Scientist: The target is a DUF427 domain-containing protein from an unclassified Marinomonas, possibly one domain of it: MLKKAPGFIDNPLHKIVITPSNTTAKVSYEGHVIAMSSHLLILDEAGLSKVVYIPVKDIKMSLLAENQHKTYCPYKGHASYWSLMLEKKTIENLAWGYKSPFLECESLINHLAFYQNKVEIELIG

The starting nanobody, numbered sequentially, is: DVQLVESGGGLVQPGGSLRLSCAASESTSSSDSMAWYRQGPGEQRELVAVIMYLGIPRYADSVKGRFTISRDNAKNMVYLLMSNLRPEDTAVYYCNRFGGNPWGQGTQVTVSS

In silico complex, binder last:
């Protein structure tokens, strides 16, 4: 059973809305397609720019390696990070996800998000 | 709890720039994200920018492209560089751990022509 996020106790006006979207997302790096999905989750958090989460089943996980780095969000939980492993190049920490998010963000299980400054994210139709 | 002190506010004309600083009393956790918030007259406090431990920022749409959050973990400092300031940026600015309490006194930024 997932735990309730403690952040909302201290900051009850902090809002997170997670909405499914059938828009297609294509994630690539220098022509290498990392993910393509039409089963997105769109995270709208506290007026910050929206974040696209992509189901792991639509991600080429063989190109990614999880590292040991963890961060903590009092609203979403502990984030894990993945690096892109190309033959002669590693792009560190270009994706993150929540393996055991807090209850309020339960839908993020088995989804990753990508940093827009490290990959090309194209939204199609 | 880590105590946080904001500074660097002031009066500036529209289009101007300011750099806010946030000094922490001790090292933050390696997993802590740090944030800047602001509260305008008669308004609720709103999130402006967040910087993760790895230095990866997120911004409110209203400030994206104009504000830059950064951190220097060795000095226990977080910064907010504000450019192309507008009257609607007038507020008391606060820094804190993302989702944290309590709040400091803040630093007043006033953008007035």

Where does it sit?

Colleague: Its CDR2 lies against target E45, L48, S49, H69, N93 and Y115, while CDR3 reaches target D10, N11, H14, C73 and Y75. Every structure and binding change here is computed, not measured in a lab.

Scientist: Binder R58 forms a salt bridge with target E45, and F98 rests against target H14, C73 and Y75. With R58S and F98W, which way would binding move?

Colleague: Downward, the predictions say, with no dependable placement. Losing the charge pair or crowding position 98 could each be responsible.

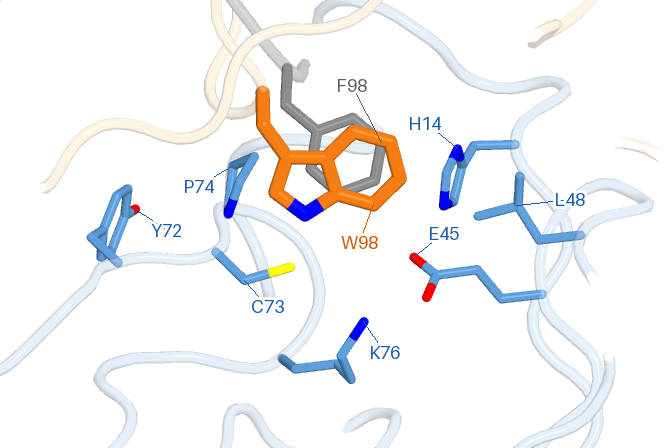
F98W near target H14, E45 and C73, with old side chains gray, new ones orange and target residues blue. Only one of the repeated predictions is pictured each time, with dashes for its possible hydrogen bonds; some don't hold up in repeat predictions, and the text doesn't count them.

Scientist: Y53 touches target H69, and G99's backbone hydrogen-bonds to target N11. Should Y53K with G99L go into affinity maturation?

Colleague: No, predicted binding falls and the pose is uncertain. Lysine gives up a flat ring, and leucine may not fit where glycine does.

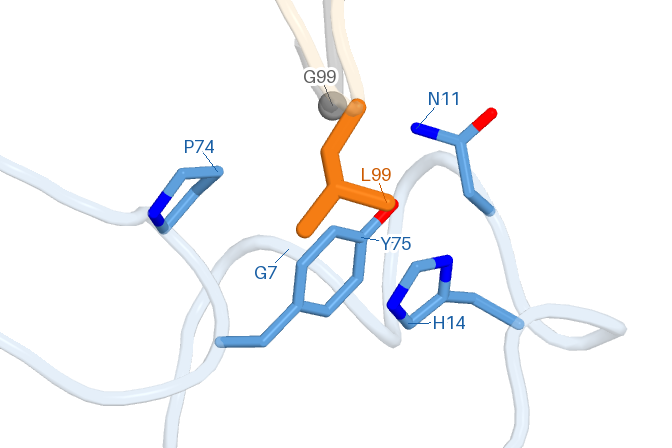
G99L overlaid on the earlier pose, near target N11 and Y75.

Scientist: S31 grazes target K70, T71 and Y72. Would S31T help or hurt, with F98I replacing the ring beside target Y75?

Colleague: Hurt, by prediction, leaving no reliable pose. Both residues branch next to the backbone, which may be awkward here.

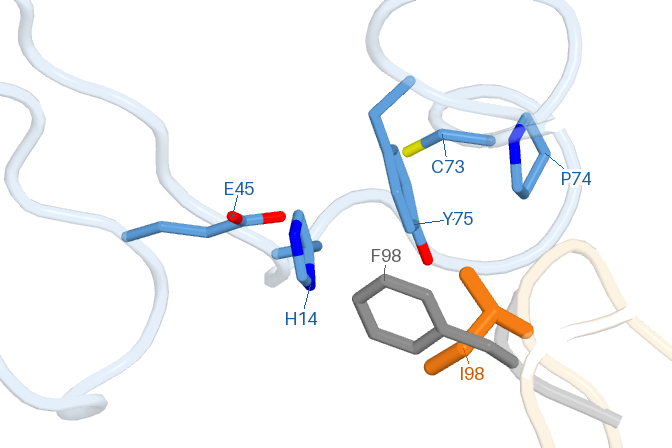
F98I overlaid on the earlier pose, near target H14 and Y75.

Scientist: I56 contacts target Y115, Y59's backbone bonds to target S49, and G99's to target N11. Where would I56E, Y59V and G99I take binding?

Colleague: Probably down, and the placement is unresolved. A charge against an aromatic ring could be costly, but three mutations blur the cause.

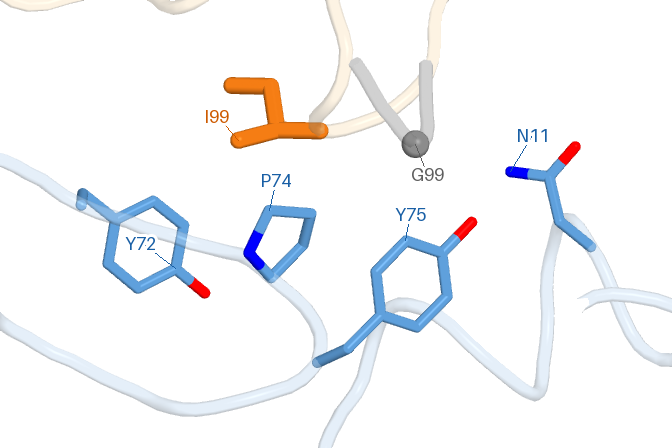
G99I overlaid on the earlier pose, near target N11 and P74.

Scientist: S30 has no steady partner, I56 meets target Y115, and F98 meets target H14, C73 and Y75. Do S30F, I56F and F98L belong in maturation?

Colleague: Yes, they boost predicted binding, and this mutant becomes the current lead. F56 spreads across target V51, W96, Y115 and Q116, and binder M52 gains Y115. L98 keeps only target Y75, F30 finds nothing steady, and binder D61 and N101 each lose a hydrogen bond. Broader coverage by F56 is a plausible explanation, though it isn't isolated.

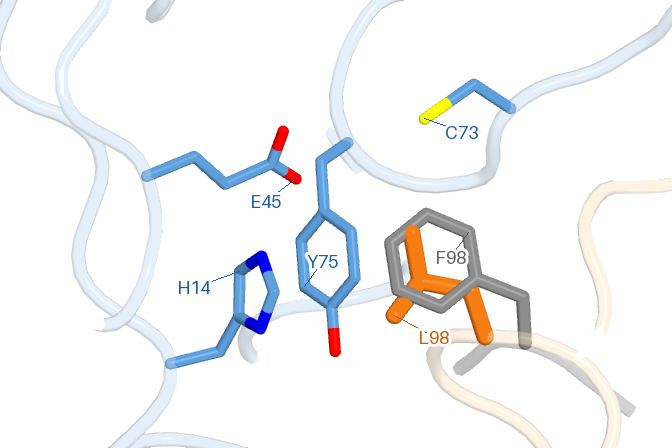
F98L beside target H14, C73 and Y75.

Scientist: V50 leans on target L48, and L98 on target Y75. Do V50I and L98I help or hurt?

Colleague: They are predicted to hurt badly, with no trustworthy pose. Isoleucine at 98 again accompanies a loss, so shape may matter as much as hydrophobicity.

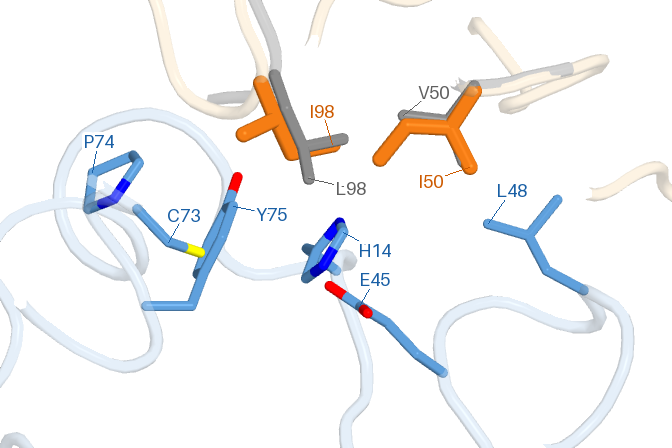
L98I and V50I near target L48 and Y75.

Scientist: D32 touches target Y72, and V50 touches target L48. Suppose the current lead acquires D32H and V50Y?

Colleague: Expected binding drops sharply, and the complex is poorly defined. Tyrosine may be too bulky beside target L48, or the aspartate may be missed.

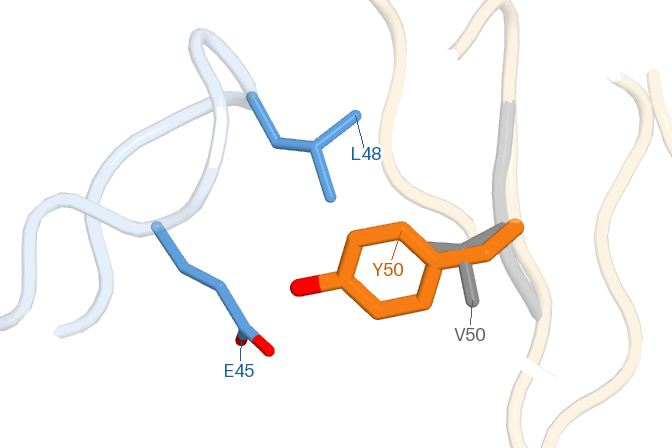
V50Y overlaid on the earlier pose, near target E45 and L48.

Scientist: Should V50L and Y59L go forward, at the contact with target L48 and the backbone bond to target S49?

Colleague: They're optional: predicted binding is about level, so the lead stays. Both contacts survive, though binder R58 stops resting on target S49. A backbone bond presumably tolerates different side chains.

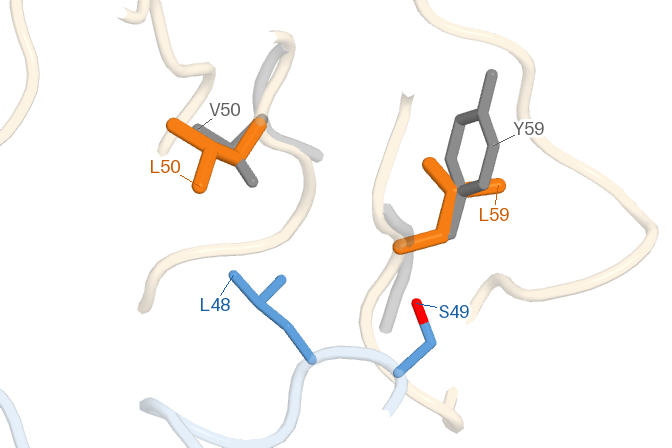
Y59L and V50L beside target L48 and S49.

Scientist: L54 contacts target H69, Y81 and N93, while F56 covers target V51, W96, Y115 and Q116. Are L54T and F56T a help or a hindrance?

Colleague: A large hindrance in the predictions, with no settled placement. Threonine probably cannot cover the surface that F56 does.

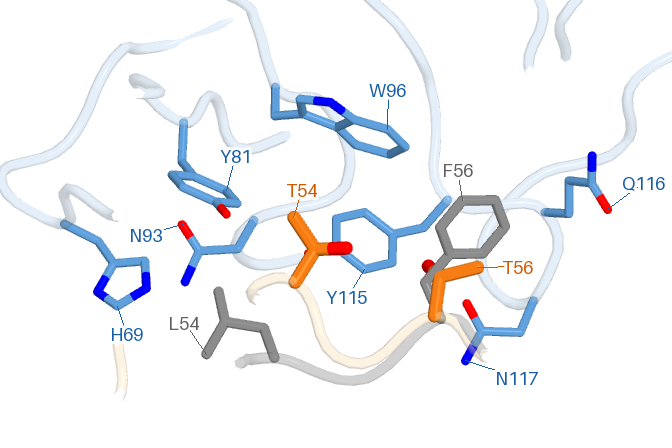
L54T and F56T overlaid on the earlier pose, near target Y81, W96 and Y115.

Scientist: M52 lies against target W96 and Y115, and L98 against target Y75. Which way does binding go with M52W and L98T?

Colleague: Steeply down, most likely, and the pose is doubtful. Rigid tryptophan may not fit where methionine bends, and threonine puts another branch near the backbone at 98.

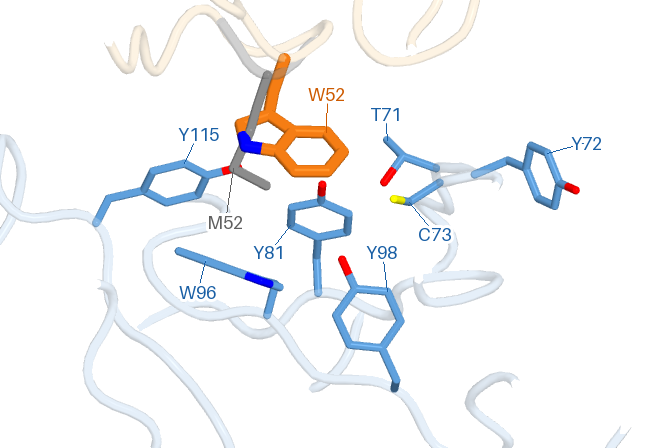
M52W among target Y81, W96 and Y115.

Scientist: Back to L54, by target H69, Y81 and N93, and F56, by target W96 and Y115. Should maturation include L54F and F56Y?

Colleague: Yes, predicted binding rises greatly, making this the current lead. F54 keeps those partners and adds target Y115. Y56 holds target W96, Y115 and Q116 but loses V51, and binder N101 regains its hydrogen bond to target D10. The two rings may complement this aromatic patch, though neither earns the credit alone.

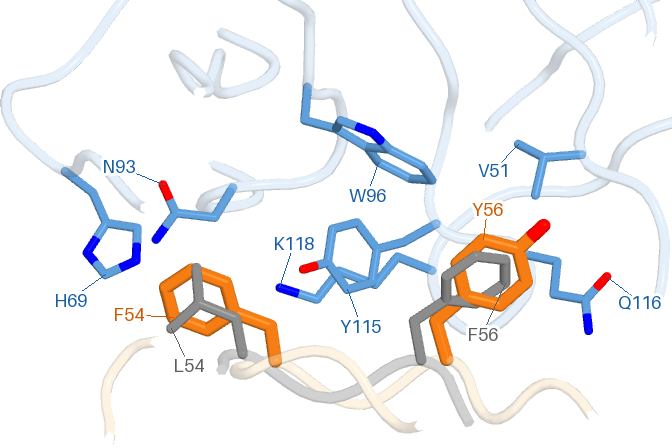
F56Y and L54F near target H69, W96 and Y115.

Scientist: F54 and Y56 both touch target Y115. Would F54W and Y56W help or hurt?

Colleague: Hurt considerably, as modelled. Yet W54 adds a backbone hydrogen bond to target Y115, and W56 adds target V51 and N117. These contacts don't explain the loss.

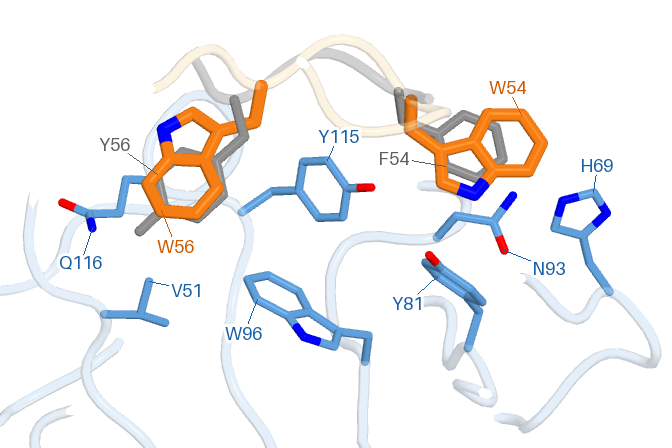
Y56W and F54W near target Y81, W96 and Y115.

Scientist: P57 has no steady contact, and N101 hydrogen-bonds to target D10. Where would P57H and N101L move binding?

Colleague: Downward, by prediction. H57 finds no partner, L101 touches target D10 without bonding, and binder M52 loses target Y115. Leucine is a poor match for a carboxylate, and proline may have been bracing CDR2.

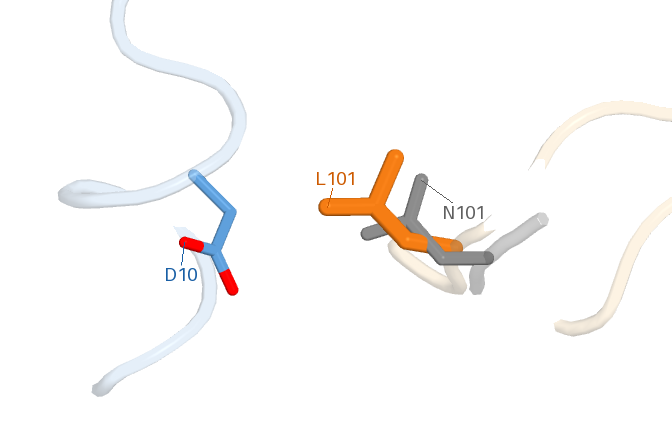
N101L beside target D10.

Scientist: R58 pairs with target E45 and contacts target L48, S49 and V51, close to positively charged K76. G99 just brushes target N11, P74 and Y75. Should R58G and G99S advance?

Colleague: No, they severely undermine predicted binding and leave the pose uncertain. The salt bridge may outweigh any repulsion from target K76, but glycine 99 changes too.

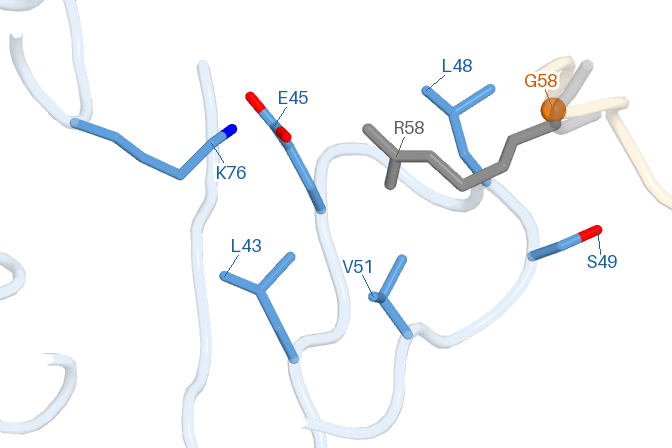
R58G near target E45, L48 and K76.

Scientist: F30 has no steady partner, while F54 contacts target H69, Y81, N93 and Y115. Do F30S and F54N help or hurt?

Colleague: They help, by prediction, and give us a new current lead. N54 touches target Y81 and hydrogen-bonds to target N93's backbone. The restored S30 and binder D32 pair backbone to backbone with target Y72, and S29's backbone bonds to target H69. Although binder M52 loses target Y115, a better seated CDR1 and the new polar contact may more than compensate.

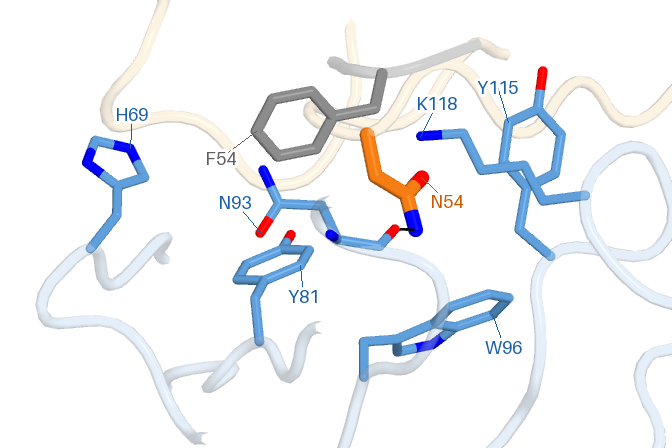
F54N near target H69, Y81 and N93.

Scientist: D32 bonds to target Y72 and Y98, Y56 meets target W96, Y115 and Q116, and Y59 bonds to target S49. Imagine adding D32Y, Y56F and Y59F: up or down?

Colleague: Far down, the predictions suggest. Y32 merely touches target Y72, and the bonds from S29 and S30 vanish, although S31 gains one. F56 trades target W96 for N117, while F59 keeps its backbone bonds. Disruption of CDR1 is a likely contributor.

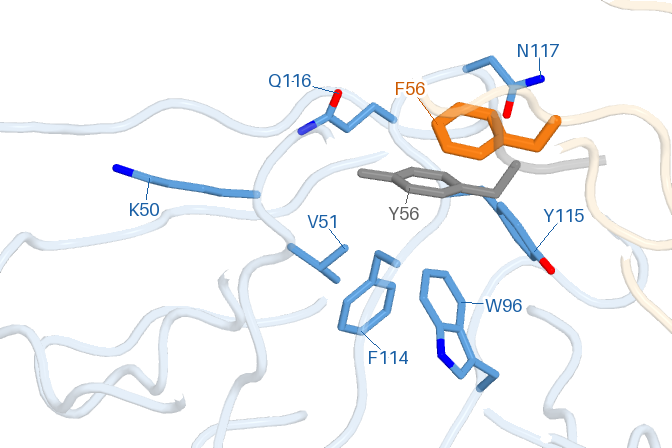
Y56F near target W96, Y115 and N117.

Scientist: M52 touches target W96, N54 meets target Y81 and N93, and L98 meets target H14 and Y75. Should M52E, N54P and L98Y enter maturation?

Colleague: No, computed binding falls heavily. Binder Y98 gains contacts, including a hydrogen bond to target E45, but E52 has no steady partner, P54 loses the bond to target N93, and CDR1's backbone bonds to target H69 and Y72 disappear. Those losses probably outweigh the gain.

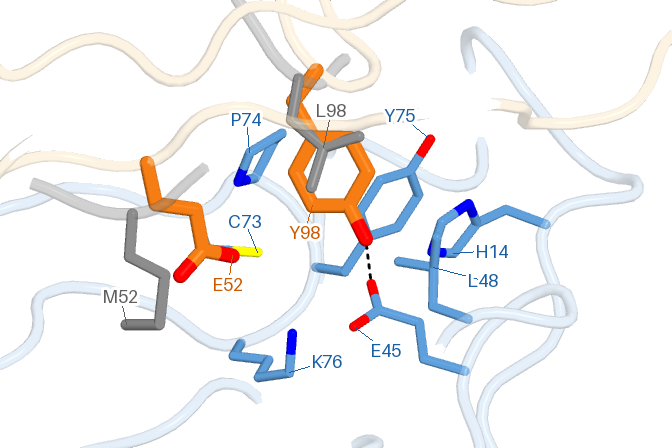
L98Y and M52E, with target H14, E45 and Y75.

Scientist: Which design comes out best, then?

Colleague: The lead from F30S and F54N, which differs from the start by L54N, I56Y and F98L. It has a confidently modelled interface and much better predicted binding: DVQLVESGGGLVQPGGSLRLSCAASESTSSSDSMAWYRQGPGEQRELVAVIMYNGYPRYADSVKGRFTISRDNAKNMVYLLMSNLRPEDTAVYYCNRLGGNPWGQGTQVTVSS

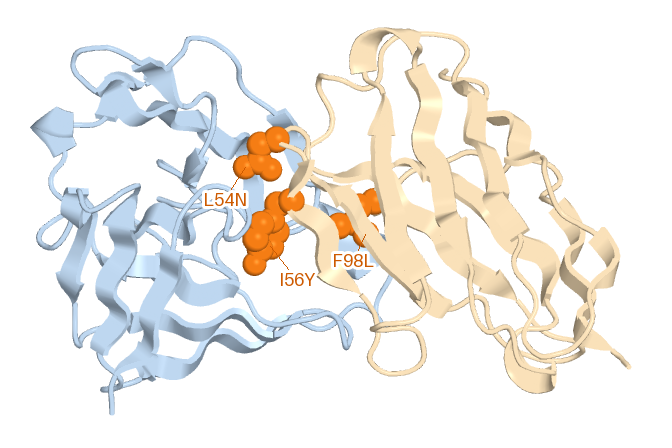
The final complex, with the target pale blue, the binder pale orange and the changed side chains as orange spheres.

Scientist: What does this target want from a binder?

Colleague: The predictions favor a CDR2 that covers its aromatic patch: tyrosine at 56 against target W96, Y115 and Q116, methionine at 52 against target W96, and Y53 against target H69, T71 and Y81. At 54, phenylalanine and asparagine both appear in improved mutants, with asparagine bonding to target N93 in the best. They also favor arginine at 58 opposite target E45, valine or leucine at 50 beside target L48, and leucine at 98 against target H14 and Y75.

Backbone bonds hold the edges, from binder 59 to target S49 and from binder S30 and D32 to target Y72. The predictions lean against tryptophan at 52, 54, 56 or 98, acidic residues at 52 or 56, rings at 32, isoleucine or threonine at 98, and replacing G99. Every mutant combines mutations, so these preferences are inferences, and extra contacts alone do not guarantee better predicted binding.